Target, a YhcH/YjgK/YiaL family protein from Streptococcus: MEFYPSIDHANKHVLLDLIKPILADLDLLNLETGMHPVNDDLYFNVIQYESTIEDQRVWESHRREYDVHYIISGEERIYHNFLNQMSLGNYDTESDWQEMTGQKASELVLLPGNVLIFDKEDAHKTGLKVTDSVMIKKIVFKIAM

Starting antibody Fv: VH: EVKLLESGPGLVAPSESLSITCTISGFDVLITAVSWIRQPPGKGLEWLGVILILDIKYFNSLFKSRLSITRDNSKSQVFLEMDSLQTDDTAMYYCAKMNRHRVLNYWGQGTSVTVSS VL: EIVMTQSPKFMSTSIGDRVNITCKATQNIDKDLTWYQQKPGQSPQALIFLASKRNTGVPARFTGSGSGTDFTLTINNVKSEDLADYFCLQGNSDVQTFGSGTKLEIK

This is the structural model for those sequences.
């Protein structure tokens, strides 16, 4: 798991070098929700939802894609643990989505412009409120391993 | 349009090393997953290994002790090296771009390598 | 490593026939199977991925089925351009493995 205050704080990071020019070309104020394909190895999802309590969110990980989270607006609490500390559920090959149960080992609060990277060892529970439920708009880049 | 081109030595003496270059073009290829495959004459396909983004590598266990896969992103090139060649290493060698579903969607034309005295 | 057993090794067929080619895995690979076609003197090309999804530009007469350990490529209404070798490839493990191949000849 890697956490950066902005895209510009990552020096010579391969994943961030891929997404930086994409971010620079986006009109974030008018960016439509949904899936946005870029090429065979890279797409991003624009997601908008209200943050909520942990009982309404699920633990997940990905086996074949890196996640890079970029907060456009709002604030989001995210729980993290290492995959080997979790009890694995179903895996969906097509969506590359591994469900699981377990306890957090750490947590983060993401603010606008923050960047968070997950690899295949990073179990995460997203969409959590910090203090009050707020609307979150974010980009999740999916980068093929 | 993605294109891959293999460049190799053609003829290699027994016990010598093989070096093949895969050049990728027609795509902004700072990073791509590249697999190496070979095909002995009249035989099937053998998967050799892959180099993923962030230089994570996996190798076929039969070849792992003799293989090296590296890349140079500034040149859009991936390199296959194999040590201690024998006559049964004679094959067509391919590089292929692997997508997020682990499908080899783009293949080079292959380069023929003959191991002979 | 996962072994892929492909059958038949060789098949001779006529234009308009239906052909079935099978792959069997030594362990559950879910839907992580890709079928490749290699025409004479050419590099392989992907036909079917995720066991049943046609790759871009692949004719509808090619269909894939199965999950787990048993997979089938079906070619309906065989045409002369289908003369090729056919291979399955499992992608379930980080180390991928090909089936042994099927040579399809057209009478």
């Amino acid at each position: 798991m890697e956490f950066y205050p902005s895209i510009d704080h990552a020096n010579k990071h391969v994943l961030l070098d891929l997404i930086k020019p994409i971010l620079a070309d986006l009109d974030l104020l008018n960016l439509e929700t949904g899936m946005h394909p870029v090429n065979d190895d890279l797409y991003f999802n624009v997601i908008q939802y209200e943050s909520t309590i942990e009982d309404q969110r699920v633990w997940e990980s990905h086996r074949r894609e890196y996640d890079v989270h970029y907060i456009i607006s709002g604030e989001e609490r995210i729980y993290h643990n290492f995959l080997n500390q979790m009890s694995l559920g179903n895996y969906d090959t097509e969506s590359d989505w591994q469900e699981m149960t377990g306890q957090k080992a750490s947590e983060l609060v993401l603010l606008p412009g923050n960047v968070l990277i997950f690899d295949k060892e990073d179990a995460h529970k997203t969409g959590l409120k910090v203090t009050d439920s707020v609307m979150i708009k974010k980009i999740v880049f999916k980068i093929a391993m | 349009e993605v294109k891959l081109l293999e460049s190799g030595p053609g003829l290699v003496a027994p016990s010598e090393s093989l070096s093949i270059t895969c050049t990728i073009s027609g795509f902004d290829v700072l990073i791509t997953a590249v697999s190496w495959i070979r095909q002995p004459p009249g035989k099937g396909l053998e998967w050799l290994g892959v180099i993923l983004i962030l230089d994570i590598k996996y190798f076929n266990s039969l070849f792992k002790s003799r293989l090296s896969i590296t890349r140079d992103n500034s040149k859009s090139q991936v390199f296959l090296e194999m040590d201690s060649l024998q006559t049964d290493d004679t094959a067509m060698y391919y590089c292929a771009k692997m997508n997020r579903h682990r499908v080899l969607n783009y293949w080079g034309q292959g380069t023929s390598v003959t191991v002979s005295s | 490593e996962i072994v892929m057993t492909q059958s038949p090794k060789f098949m001779s067929t006529s234009i308009g026939d239906r052909v079935n080619i099978t792959c069997k895995a030594t362990q559950n690979i879910d839907k992580d199977l890709t079928w490749y076609q290699q025409k004479p003197g050419q590099s392989p090309q992907a036909l079917i991925f995720l066991a049943s999804k046609r790759n871009t530009g692949v004719p509808a007469r090619f269909t894939g089925s199965g999950s787990g350990t048993d997979f089938t490529l079906t070619i309906n209404n065989v045409k002369s351009e289908d003369l090729a070798d056919y291979f399955c490839l499992q992608g379930n493990s980080d180390v991928q493995t090909f089936g042994s191949g099927t040579k399809l000849e057209i009478k």

The site includes a hydrophobic patch (V14, L15, L18, Y66, M145), an acidic stretch (D40, D41), and a mixed surface around R63, R64, E65 and Y91 to E94. Antibody residues are marked HC (heavy chain) or LC (light chain), and unmarked residues are the target's. Numbering is sequential along each chain. All structures and binding effects here are computed, not measured.

Q: If we introduce HC I31Y and HC H101F, should we expect the binder to improve?

A: Yes, improvement is expected. HC I31 has no steady contact, whereas the larger tyrosine rests against V14 and L18 and hydrogen-bonds to the V14 backbone. HC 101 only grazes R64 and E94 with either side chain. The tyrosine offers the likelier explanation, though the trial cannot separate the swaps. Both enter the working design.

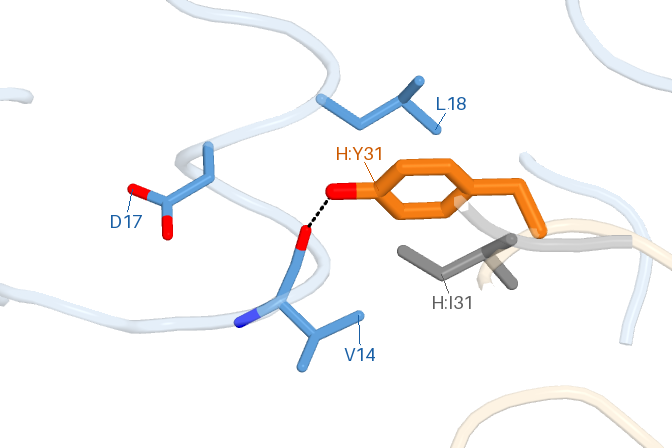
HC I31Y beside V14, D17 and L18, with the old side chain gray, the new one orange and target residues blue. These views use one predicted model apiece and draw its polar contacts as dashes; the description keeps to bonds found in a majority of the models.

Q: What would you expect HC I56T and LC D32H to do to binding strength, if anything?

A: Probably weaken it. LC 32 trades its salt bridge with R64 for hydrogen bonds to R64 and Y91 and packing against Y91. HC 56 loses a faint touch on Y66. The new contacts apparently do not repay the losses, and neither swap is kept.

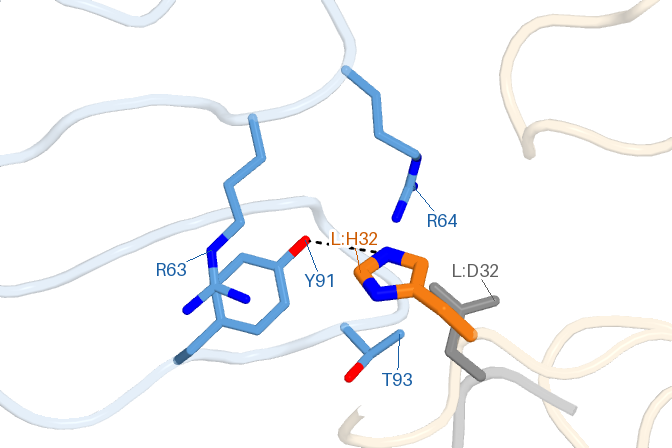
LC D32H beside R63, R64, Y91 and T93.

Q: Are HC Y58F and LC G91S likely to harm binding?

A: No, they are likely neutral. Removing the HC 58 hydroxyl removes its hydrogen bond to K120, and LC 91 loses a backbone bond to R64. New backbone-mediated bonds at HC R100 and HC R102 may compensate. The working design stays as it is.

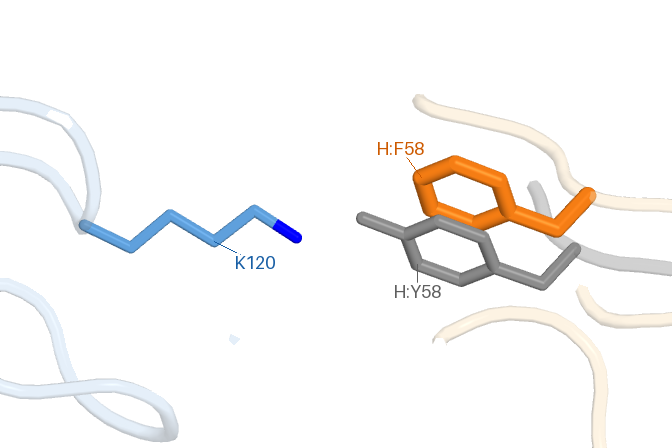
HC Y58F beside K120.

Q: Would a variant with HC F27Y and HC L52R be preferred over the working design?

A: Yes, it is predicted to bind better. HC F27 simply lies against D41, while tyrosine hydrogen-bonds to N39 and D41, including the D41 backbone, and contacts D40. A hydroxyl plausibly suits this polar stretch. HC 52 touches M145 before and after, and HC K97 gains a salt bridge with D40. Both swaps carry forward.

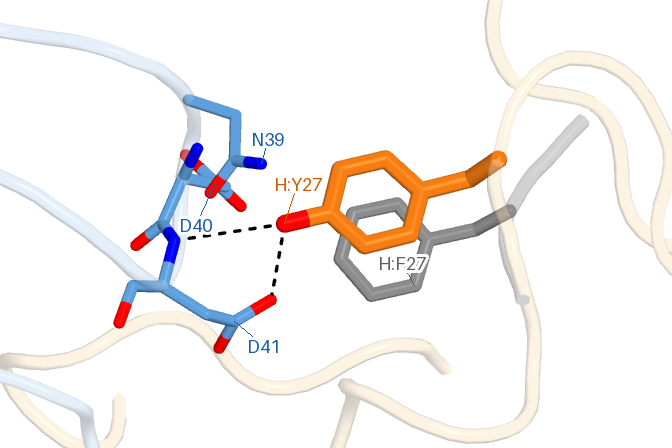
HC F27Y beside N39, D40 and D41.

Q: If we make HC Y31F and HC F101Y, should we expect an improvement?

A: No, expect a decline. Without its hydroxyl, the HC 31 ring keeps L18 but exchanges V14 for L42. HC 101 still only brushes R64 and E94. These small shifts do not clearly explain the result. Both swaps are dropped.

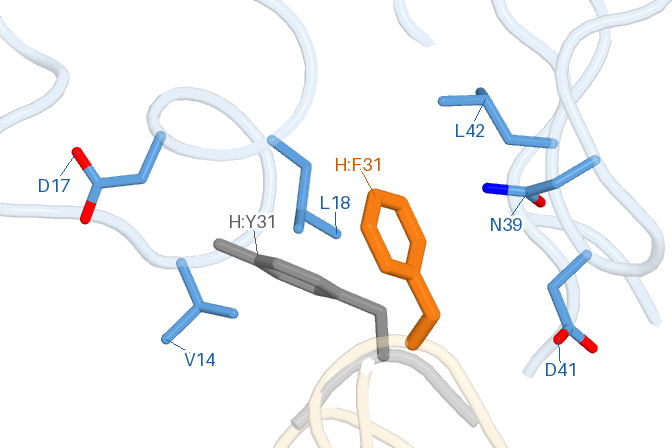
HC Y31F beside V14, L18 and L42.

Q: What effect, if any, would you expect from HC L30Y and HC T32D?

A: Probably much weaker binding. HC 30 touches V14 either way. At HC 32, a threonine that hydrogen-bonds to D41 becomes a negative charge beside that acid, and HC K97 loses its bridge to D40. Repulsion is the likely cause, although the swaps are untested separately. Neither is kept.

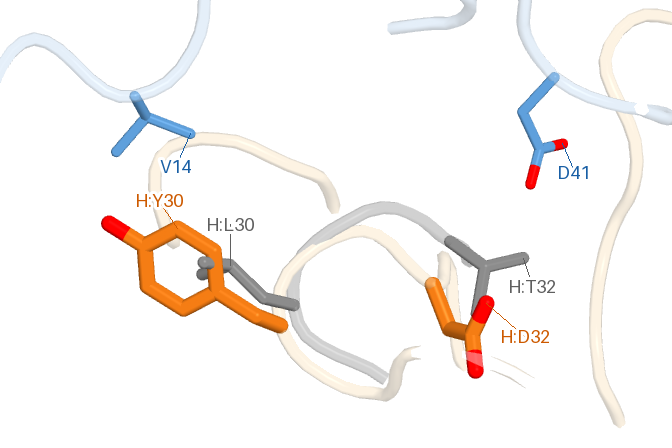
HC T32D and HC L30Y with V14 and D41.

Q: Are HC I53L and HC K97N likely to be harmful?

A: Yes, likely very harmful. Neutral asparagine cannot replace the lysine's salt bridges to D40 and D41. Leucine, branched differently from isoleucine, meets Y66 in place of V14, L15 and M145. Losing charge pairing and hydrophobic fit together may explain the large drop. The working design is unchanged.

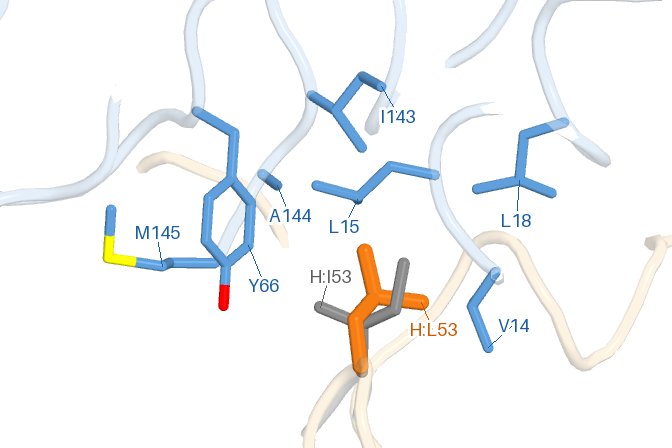
HC I53L among V14, L15, Y66 and M145.

Q: Would HC T32N with LC D32Y engage the target better than the working design?

A: No, the working design is predicted to bind better. LC Y32 gives up the R64 salt bridge, though it hydrogen-bonds to and lies against both R64 and Y91. HC 32 loses its bond to D41, and HC K97 its bridge to D40. A looser hold on the acidic stretch may outweigh the added packing. Both swaps are set aside.

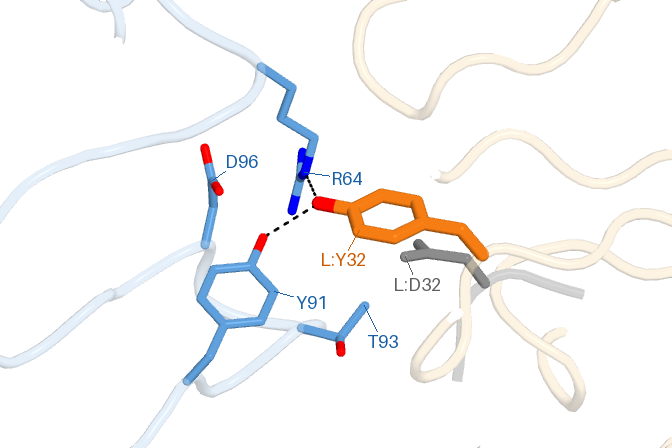
LC D32Y beside R64, Y91 and T93.

Q: If we introduce HC Y27W and HC Y31F, should binding improve?

A: No, a decline is expected. Tryptophan covers N39 to D41 and still hydrogen-bonds to D41, but lacks tyrosine's bonds to N39 and the D41 backbone. The links from HC T32 to D41 and HC K97 to D40 also vanish, perhaps disturbed by the bulkier ring. HC F31 retains V14 and L18 but could still contribute to the decline. Neither swap stays.

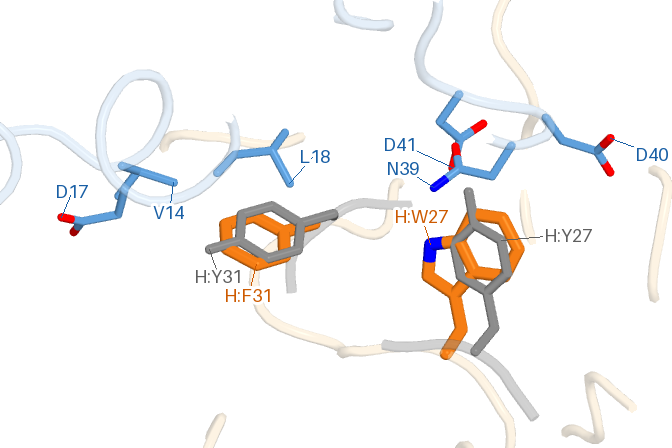
HC Y27W and HC Y31F with V14, L18, N39, D40 and D41.

Q: What would you expect LC D30Y and LC N92F to do to binding?

A: Probably strengthen it. LC 30 exchanges a salt bridge with R63 for contact with Y91. LC 92, which scarcely reaches R63 as asparagine, now sits against R63 and Y91. Aromatic rings can cover both a tyrosine face and an arginine's long side chain, which seems to outweigh even the further loss of the bridge between LC D32 and R64. Both swaps join the working design.

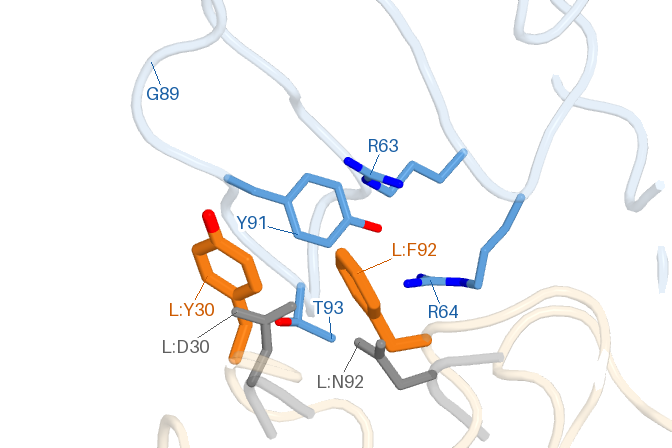
LC D30Y and LC N92F beside R63, R64, Y91 and T93.

Q: Is binding likely to suffer from HC Y31Q and HC F101N?

A: Yes, it likely suffers. Glutamine keeps L18 and hydrogen-bonds to N39 but lets go of V14, suggesting that a flexible polar chain covers this hydrophobic helix surface less well. HC 101 remains marginal, now just skimming R64. The swaps are not adopted.

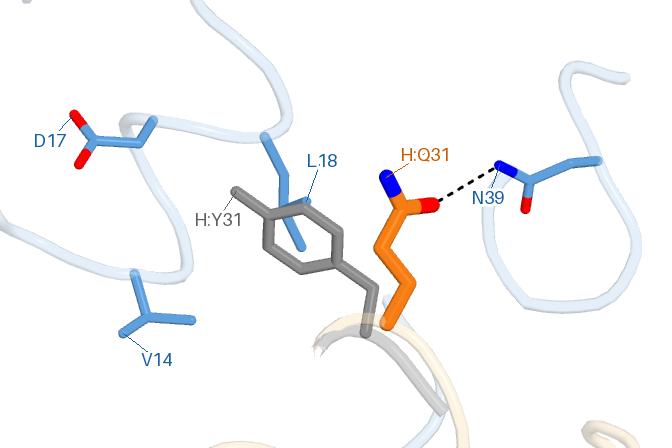
HC Y31Q beside V14, L18 and N39.

Q: Would a variant with HC Y27F and HC Y31L be preferred?

A: No, the working design has better predicted binding and is retained. Phenylalanine loses the hydrogen bonds at HC 27 and touches only D41, while leucine reaches L18 but not V14. As with tryptophan at HC 27, HC T32 loses its bond to D41 and HC K97 its bridge to D40, so HC Y27 may help position both.

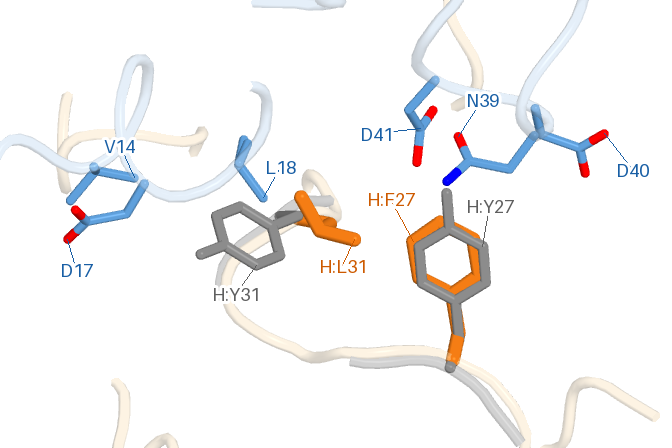
HC Y27F and HC Y31L with V14, L18, N39, D40 and D41.

Q: Should we expect HC K97S and HC M98L to improve the binder?

A: No, expect it to worsen. Short, uncharged serine forfeits the salt bridges to D40 and D41, while HC 98 has only glancing contacts before and after. As with HC K97N, the lost positive charge is the likelier cause. Neither swap is kept.

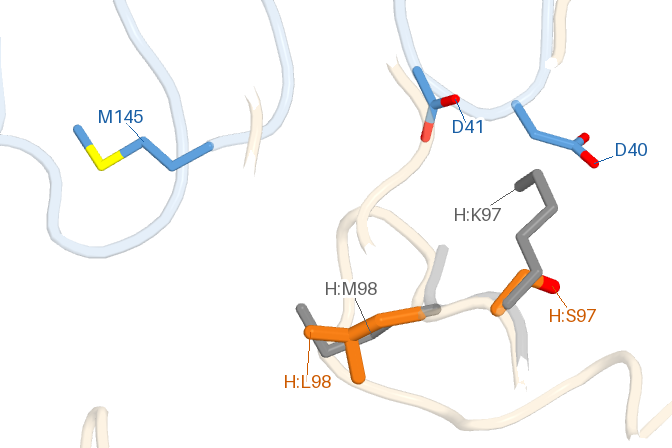
HC K97S and HC M98L with D40, D41 and M145.

Q: How would you expect HC R100S and HC R102N to affect binding, if at all?

A: They probably weaken it. HC 100 keeps its backbone bond to R64 but loses the E65 salt bridge and contact with Y43. HC 102 loses its bond to the R63 backbone and most of its contact with R64. The arginines appear to supply reach and polar contacts that shorter side chains cannot. The working design stands.

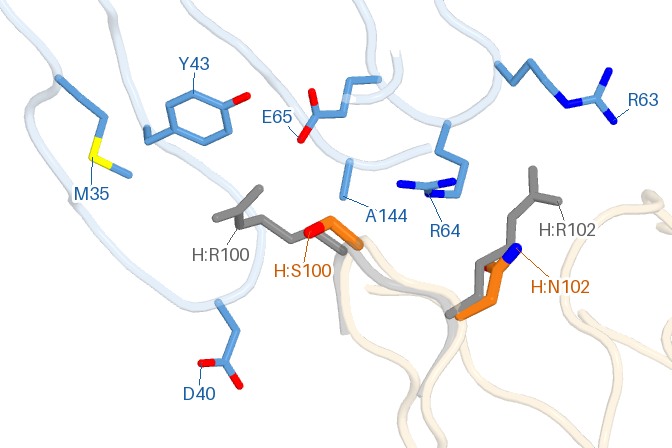
HC R100S and HC R102N beside Y43, R63, R64 and E65.

The best design overall carries HC F27Y, HC I31Y, HC L52R, HC H101F, LC D30Y and LC N92F. It is predicted to bind far better than the start, and its interface is modelled with confidence.

Final design: VH: EVKLLESGPGLVAPSESLSITCTISGYDVLYTAVSWIRQPPGKGLEWLGVIRILDIKYFNSLFKSRLSITRDNSKSQVFLEMDSLQTDDTAMYYCAKMNRFRVLNYWGQGTSVTVSS VL: EIVMTQSPKFMSTSIGDRVNITCKATQNIYKDLTWYQQKPGQSPQALIFLASKRNTGVPARFTGSGSGTDFTLTINNVKSEDLADYFCLQGFSDVQTFGSGTKLEIK

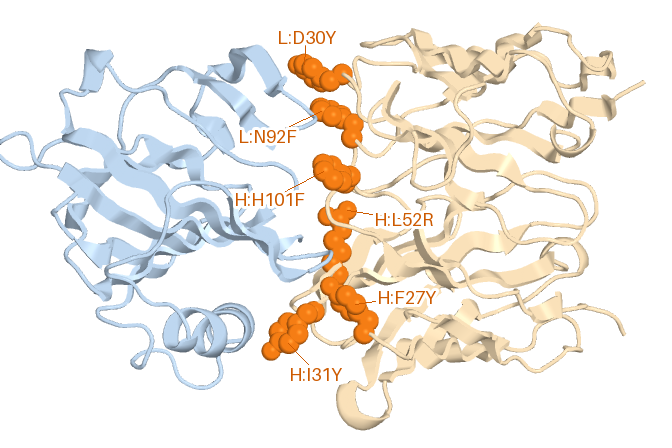
The whole final complex, with the target pale blue, the binder pale orange and side chains that differ from the start as orange spheres.

Because the swaps come in pairs, what this target wants at each position is an inference. Against N39 to D41, the predictions favor hydrogen-bond donors and positive charge: HC Y27, HC T32 and HC K97. Over V14, L15 and L18, they favor tyrosine at HC 31 alongside aliphatic HC L30, HC I53 and HC L54. Around Y43 and R63 to E65, they favor the long arginines at HC 100 and HC 102, and at R63 and Y91, aromatic rings at LC 30 and LC 92.

The predictions argue against placing an acid beside D41, removing the HC 97 charge, shortening the two arginines, or replacing the tyrosines at HC 27 and HC 31. Rings are not favored everywhere, since both variants with one at LC 32 are predicted to bind worse despite added packing.